# A nanobody against a bacterial ASCH domain

An arginine stands on a helix of the target, an ASCH domain-containing protein from Verrucomicrobia bacterium SCN 57-15, near an exposed leucine and proline. The binder facing it is a nanobody. All structures and outcomes here are computed, and none has been tested experimentally.

Target: MILSFGLAKAPALAKTKTVTRRDWSDKYASQFRPGTIHSAWTAAPYARGKFIGKIEIISIQREALVNLSKSREYAREELRKEGGLWTLPEFLKLFEELRFGHPFRVEFKWL

Starting binder: EVQLVESGGGLVQAGGSLRLSCVASGITFGSEVMAWYRQPPGNERDWVATIAGSLTFYADSVKGRFTVSRDNAKNTLYLQMNSLEPEDTATYYCWDWDRDIWGQGTLVTVSS

This is the structural model for those sequences.
Amino acid sequence: MILSFGLAKAPALAKTKTVTRRDWSDKYASQFRPGTIHSAWTAAPYARGKFIGKIEIISIQREALVNLSKSREYAREELRKEGGLWTLPEFLKLFEELRFGHPFRVEFKWL
Amino acid sequence: EVQLVESGGGLVQAGGSLRLSCVASGITFGSEVMAWYRQPPGNERDWVATIAGSLTFYADSVKGRFTVSRDNAKNTLYLQMNSLEPEDTATYYCWDWDRDIWGQGTLVTVSS
Repeated sequence: MILSFGLAKAPALAKTKTVTRRDWSDKYASQFRPGTIHSAWTAAPYARGKFIGKIEIISIQREALVNLSKSREYAREELRKEGGLWTLPEFLKLFEELRFGHPFRVEFKWL
Repeated sequence: EVQLVESGGGLVQAGGSLRLSCVASGITFGSEVMAWYRQPPGNERDWVATIAGSLTFYADSVKGRFTVSRDNAKNTLYLQMNSLEPEDTATYYCWDWDRDIWGQGTLVTVSS
């Protein structure tokens, strides 16, 4: 499958981003099982994207977004893994529609 | 140098309400993330509520009953607690995420 990193382009290009949170259906998420290999790209649908590299899924599970607000240490580490671009309020604002939801937390490694 | 001071705790009957306050001293209240925790007698400190920018989050056990808010002009974080239950009995702590500092706590006792 293809994963796009438009909002986190710089840390994706630098390959320092190792976690992404996605508002996916269970059916769509089932394609990203641990050990599966996917292609990372810079593009949104309307932009010319560039291939960044291959990734392998380490884990995928729903995680309540509120968990980031419950532990300073966890939030700091997760924000670092997300690419280090945002403070906690800025990051949570990206998911404003999901503030009560359970997005998929996808952890991956670069190949 | 920066201190958080909670107040507004006390004894209240089940079904009652209290409003807790947490006042920051030493600097202007500028943290983006503040939270309330509570420690029931003989138990671990539990998360209650968080305010992060304009967003609020609540533990399942307090949703619909508690409201976190803040007044930046007064350097004060609030917890409005309604429909209190004996299980809400705890020492309530204010937490500043950015500075990693805690208040001294305020005791809330809910009698049946």

Numbering is sequential along each chain, with no antibody scheme. Initially, the binder's CDR3 loop gathers around target Arg72, CDR1 lies on target Leu88 and Pro89, and CDR2 reaches target Val66, Ser69 and Leu92. Each candidate adds mutations to the best design so far.

## D98W

Q: Is D98W likely to compromise the binder's hold on the target?

A: Yes, the predicted hold is far weaker. Asp98 in CDR3 makes a backbone hydrogen bond to target Arg72, whereas the tryptophan candidate has no reliable pose. Added bulk or lost negative charge beside the arginine may be responsible.

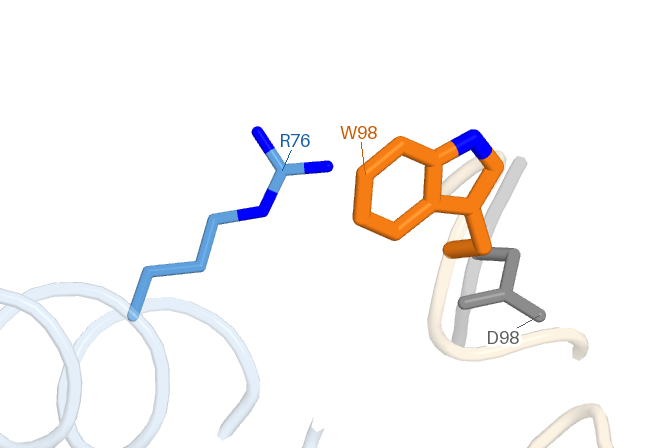
D98W near target Arg76, with the old side chain gray, the new one orange and target residues blue. Here and below, any dashes link polar atoms that lie close in one sampled model; the text counts only contacts that most of the models share.

## A52P/D100S

Q: Does A52P/D100S weaken binding?

A: No, predicted binding looks unaffected. In CDR2, Pro52 rests against target Pro89 and Leu92, which alanine only grazes. In CDR3, Ser100 replaces the salt bridge to target Arg72 with a hydrogen bond. A gain and a loss may cancel, and neither mutation is kept.

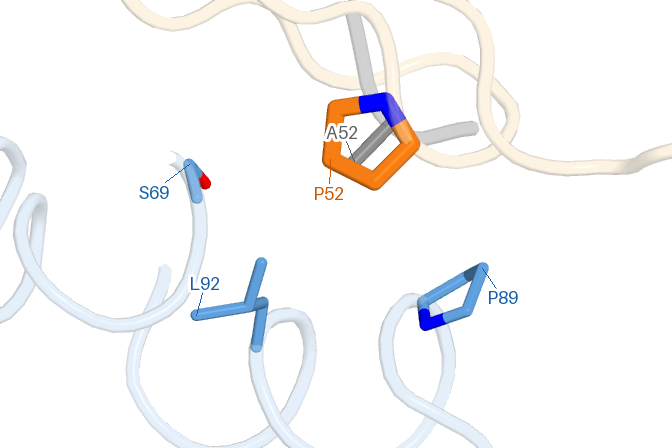
A52P with target Ser69, Pro89 and Leu92.

## E32Q/V33Y

Q: Does E32Q/V33Y improve recognition of the target?

A: No, predicted recognition worsens greatly. Both original CDR1 residues touch target Pro89, and Val33 also meets target Leu88. The candidate cannot be placed with confidence. Tyrosine may crowd this patch, though the loss of Glu32's charge could also matter.

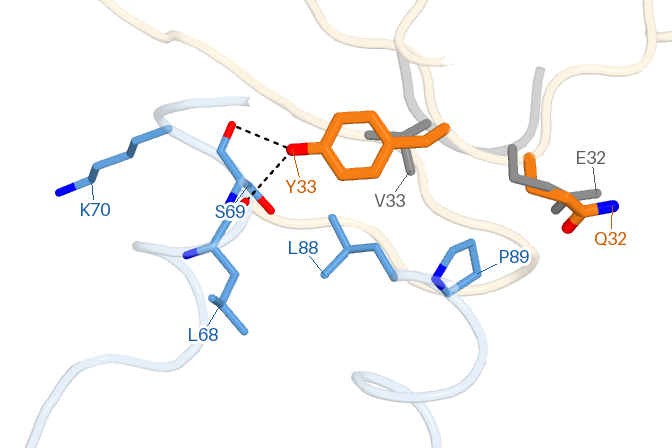
E32Q/V33Y with target Ser69, Leu88 and Pro89.

## F57L

Q: Would ordering F57L give me a better binder?

A: No, an equivalent one is predicted. Leucine at this CDR2 position keeps phenylalanine's contacts with target Val66 and Arg99 but loses target Leu92. The ring seems dispensable in this setting, but with nothing gained, Phe57 stays.

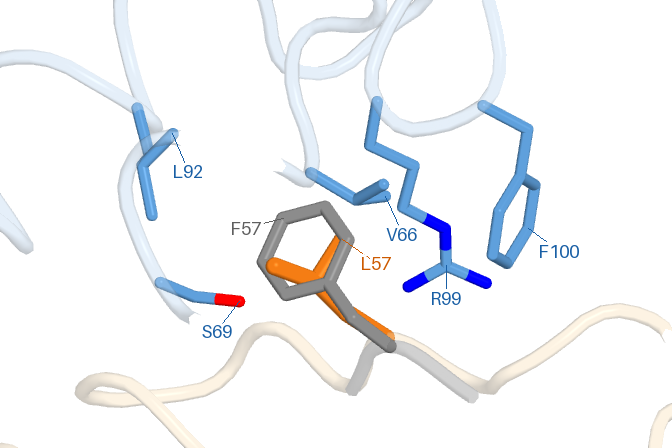
F57L with target Val66, Leu92 and Arg99.

## T50N

Q: Does T50N weaken or strengthen binding?

A: It sharply weakens predicted binding. Thr50 in CDR2 sits against target Ser69, and asparagine leaves no dependable pose. Its more polar amide may fit poorly where threonine offers a compact branch with a methyl group.

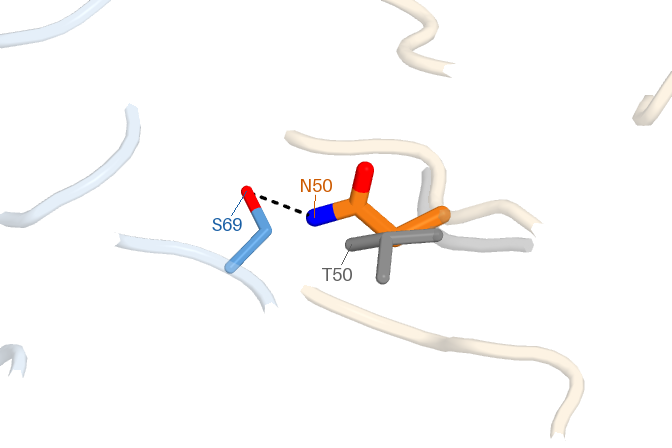
T50N with target Ser69.

## G53S/D98E

Q: Would G53S/D98E hurt the binder's grip?

A: No, the modelled grip holds steady. Ser53 in CDR2 only brushes target Pro89, as glycine does. Glu98 preserves both the negative charge and the backbone hydrogen bond to target Arg72. Little changes, and the starting design remains the best so far.

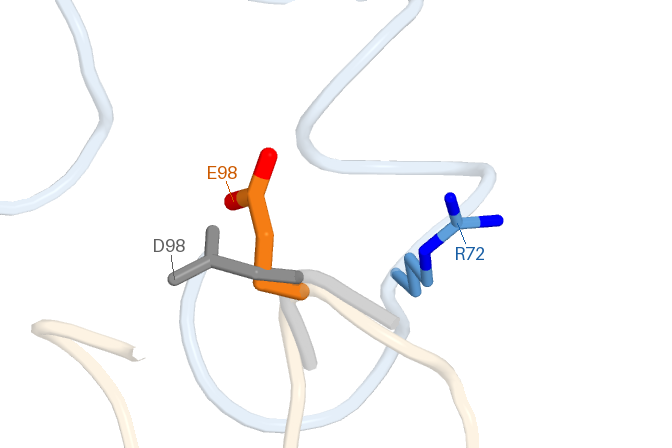
D98E with target Arg72.

## F57V

Q: Is F57V likely to compromise the hold on the target?

A: Yes, severely, according to the prediction. Phe57 spans target Val66, Leu92 and Arg99, while valine yields no credible pose. Since leucine is tolerated in the same design, valine may be too short, or branch too near the backbone.

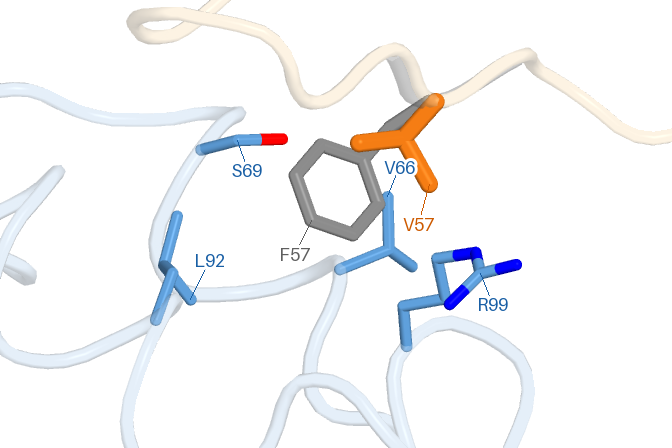
F57V laid onto the earlier design's pose, with target Val66, Leu92 and Arg99.

## V33I/A52V

Q: Does V33I/A52V weaken binding?

A: No, it strengthens predicted binding. Ile33 keeps target Leu88 and Pro89, while Val52 settles onto target Pro89 and Leu92, which alanine scarcely reaches. Modestly larger hydrophobic side chains plausibly fill this nonpolar patch better, though neither can be credited alone.

Other contacts shift too. Binder Thr50 moves from target Ser69 to Val66, and binder Trp97 gains a hydrogen bond to the target Ser69 backbone. At target Lys70, binder Trp95 gains packing while framework Tyr37 loses its hydrogen bond. Both mutations are carried forward.

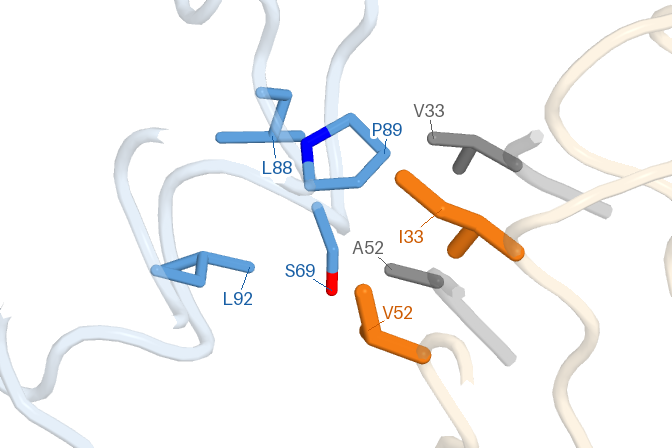
V33I/A52V with target Leu88, Pro89 and Leu92.

## F57L/W97F

Q: Does F57L/W97F improve recognition of the target?

A: No, it is predicted to be much worse. Beforehand, Phe57 touches target Val66, and Trp97 in CDR3 lies against target Ser69, Arg72, Ala75 and Leu88. With both reduced in size, no convincing pose emerges. This candidate alone cannot assign the blame.

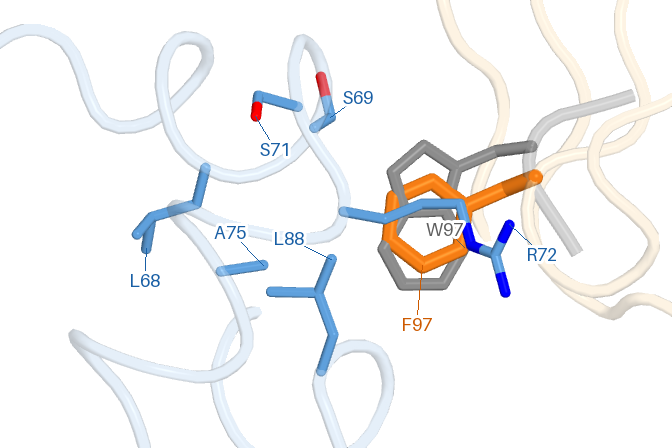
W97F with target Ser69, Arg72, Ala75 and Leu88.

## V52I/D100E

Q: Would ordering V52I/D100E give me a better binder?

A: No, expect a far worse one. Val52 fits against target Pro89 and Leu92, and Asp100 forms a salt bridge with target Arg72. Each mutation adds just one carbon, yet the pose becomes uncertain. Either could upset a close fit, but the contacts do not say which.

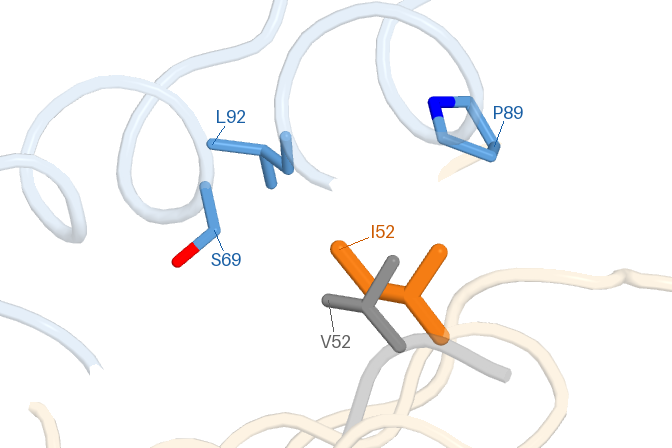
V52I with target Ser69, Pro89 and Leu92.

## W97F

Q: Does W97F alone weaken or strengthen binding?

A: It strengthens predicted binding. Phe97 keeps packing against target Ser69, Arg72 and Leu88, along with the backbone hydrogen bond to that arginine. It gives up target Ala75 and the hydrogen bond to target Ser69, while binder Val52 and Leu55 lose target Leu92.

These losses do not explain the gain, though the smaller ring may sit more comfortably. The result suggests that the F57L/W97F setback comes from Leu57 in this newer setting, or from the combination. W97F is carried forward.

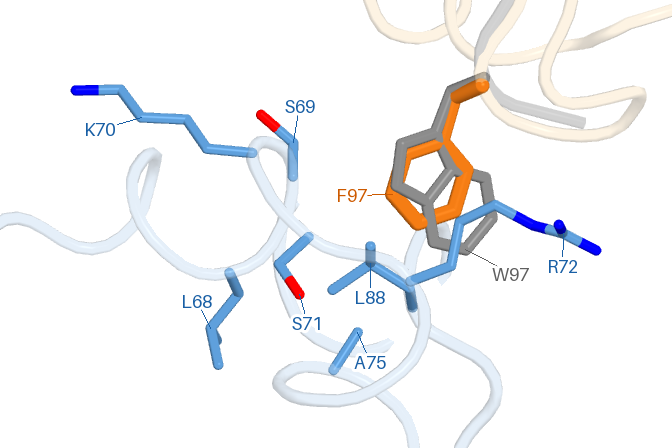
W97F with target Ser69, Arg72, Ala75 and Leu88.

## F97Y/D98M

Q: Would F97Y/D98M hurt the binder's grip?

A: Yes, the computed grip is much weaker. Phe97 is nestled among target Ser69, Arg72 and Leu88, while Asp98 now only skims the arginine. The candidate has no trustworthy pose. Tyrosine's hydroxyl may fit badly, or methionine, like tryptophan earlier, may remove a useful charge at binder position 98.

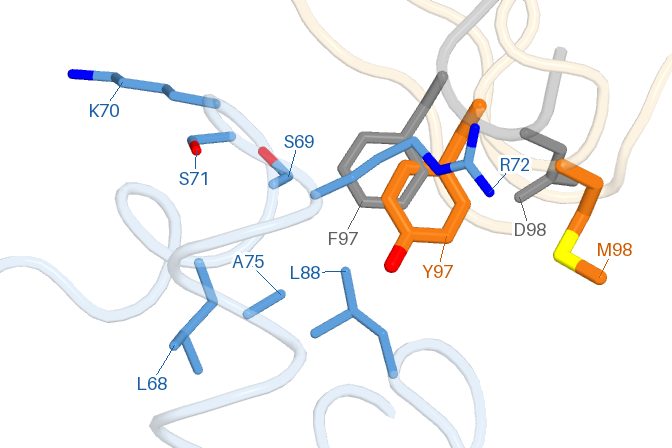
F97Y/D98M with target Ser69, Arg72 and Leu88.

## D98E/D100N

Q: Is D98E/D100N likely to compromise the hold on the target?

A: Unlikely; the hold is predicted to tighten. Glu98 stays lightly in touch with target Arg72 and now grazes target Pro89. Asn100 still leans on the arginine but has no salt bridge, and binder Val52 regains target Leu92. That salt bridge thus appears dispensable, although the gain cannot be assigned to either mutation. Both are carried forward.

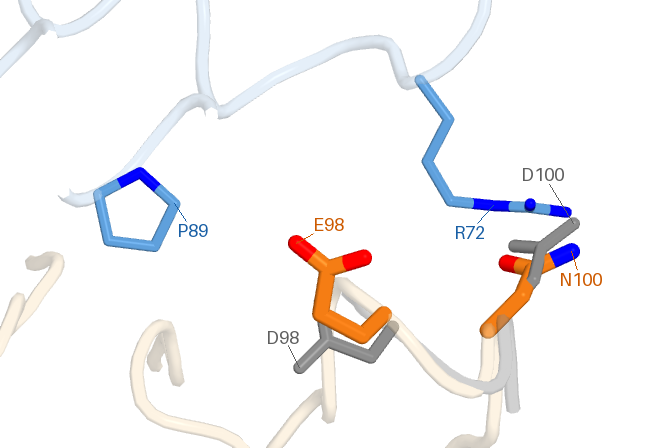
D98E/D100N with target Arg72 and Pro89.

## F97L

Q: Does F97L weaken binding?

A: Yes, predicted binding falls steeply. Phe97 lies against target Ser69, Arg72 and Leu88, whereas leucine gives no reliable pose. Tryptophan and phenylalanine both work here, so a flat aromatic face beside the arginine probably matters more than hydrophobicity alone.

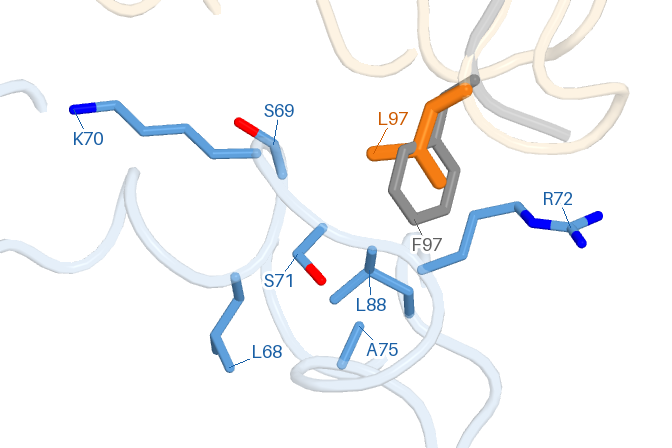
F97L with target Ser69, Arg72 and Leu88.

## L55I

Q: Does L55I improve recognition of the target?

A: No, predicted recognition is about the same. Either side chain at this CDR2 position rests on target Lys93 and Glu96, while binder Val52 trades target Leu92 for Lys93. These flexible target side chains may accommodate both shapes. Leu55 stays.

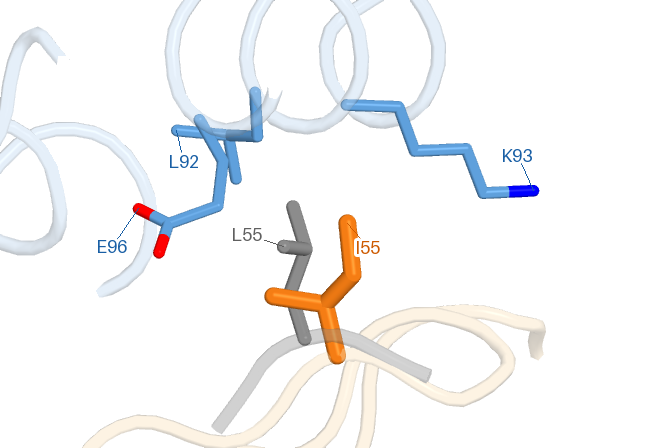
L55I with target Leu92, Lys93 and Glu96.

## E32W/I33F

Q: Would ordering E32W/I33F give me a better binder?

A: No, a much worse one is predicted. Glu32 touches target Pro89 and by now forms a salt bridge with target Lys93, while Ile33 covers target Leu88 and Pro89. The aromatic pair cannot be positioned confidently. As with E32Q/V33Y, crowding and lost charge are both possible causes.

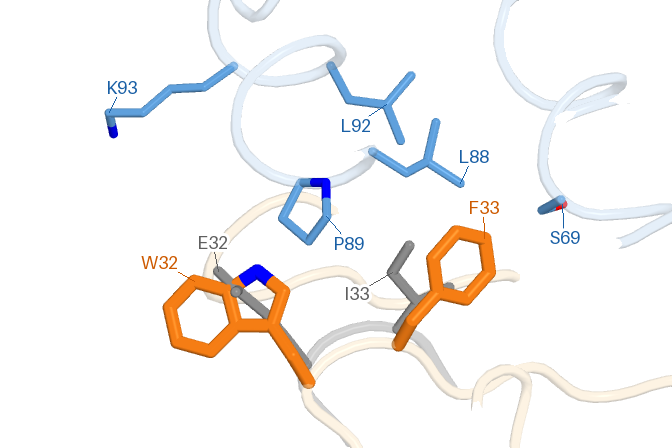
E32W/I33F with target Leu88, Pro89 and Lys93.

## The resulting design

The best design overall carries V33I/A52V/W97F/D98E/D100N. It is predicted to bind far better than the starting nanobody, with moderate confidence in its modelled interface.

Final binder: EVQLVESGGGLVQAGGSLRLSCVASGITFGSEIMAWYRQPPGNERDWVATIVGSLTFYADSVKGRFTVSRDNAKNTLYLQMNSLEPEDTATYYCWDFERNIWGQGTLVTVSS

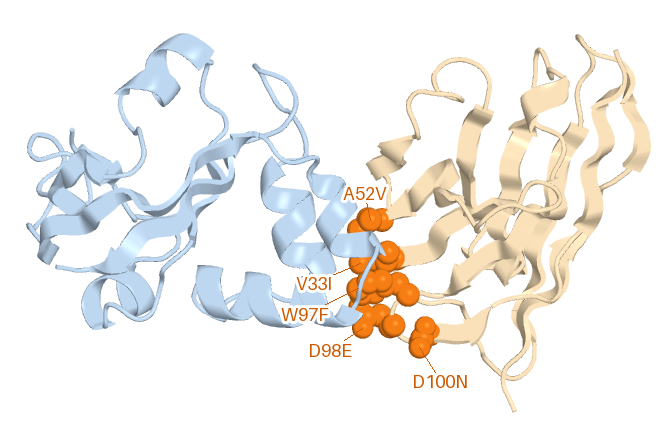
The final complex, with the target pale blue, the binder pale orange and side chains that differ from the start as orange spheres.

## What this target wants

Around target Arg72, the predictions favor an aromatic ring at binder position 97, with phenylalanine ahead of tryptophan. They also favor an acidic residue at 98, while neutral asparagine serves at 100. Over target Leu88, Pro89 and Leu92, they favor medium-sized aliphatic side chains, namely binder Ile33 and Val52, flanked by Glu32 pairing with target Lys93.

Near target Val66, binder Thr50 and Phe57 are best kept, with framework Trp47 and CDR3 Trp95 lying against target Lys70. Binder position 55 accepts leucine or isoleucine.

The predictions disfavor asparagine at binder position 50, valine at 57, leucine at 97 and tryptophan at 98. They also argue against an aromatic at 33 combined with loss of Glu32, and against lengthening 52 and 100 together.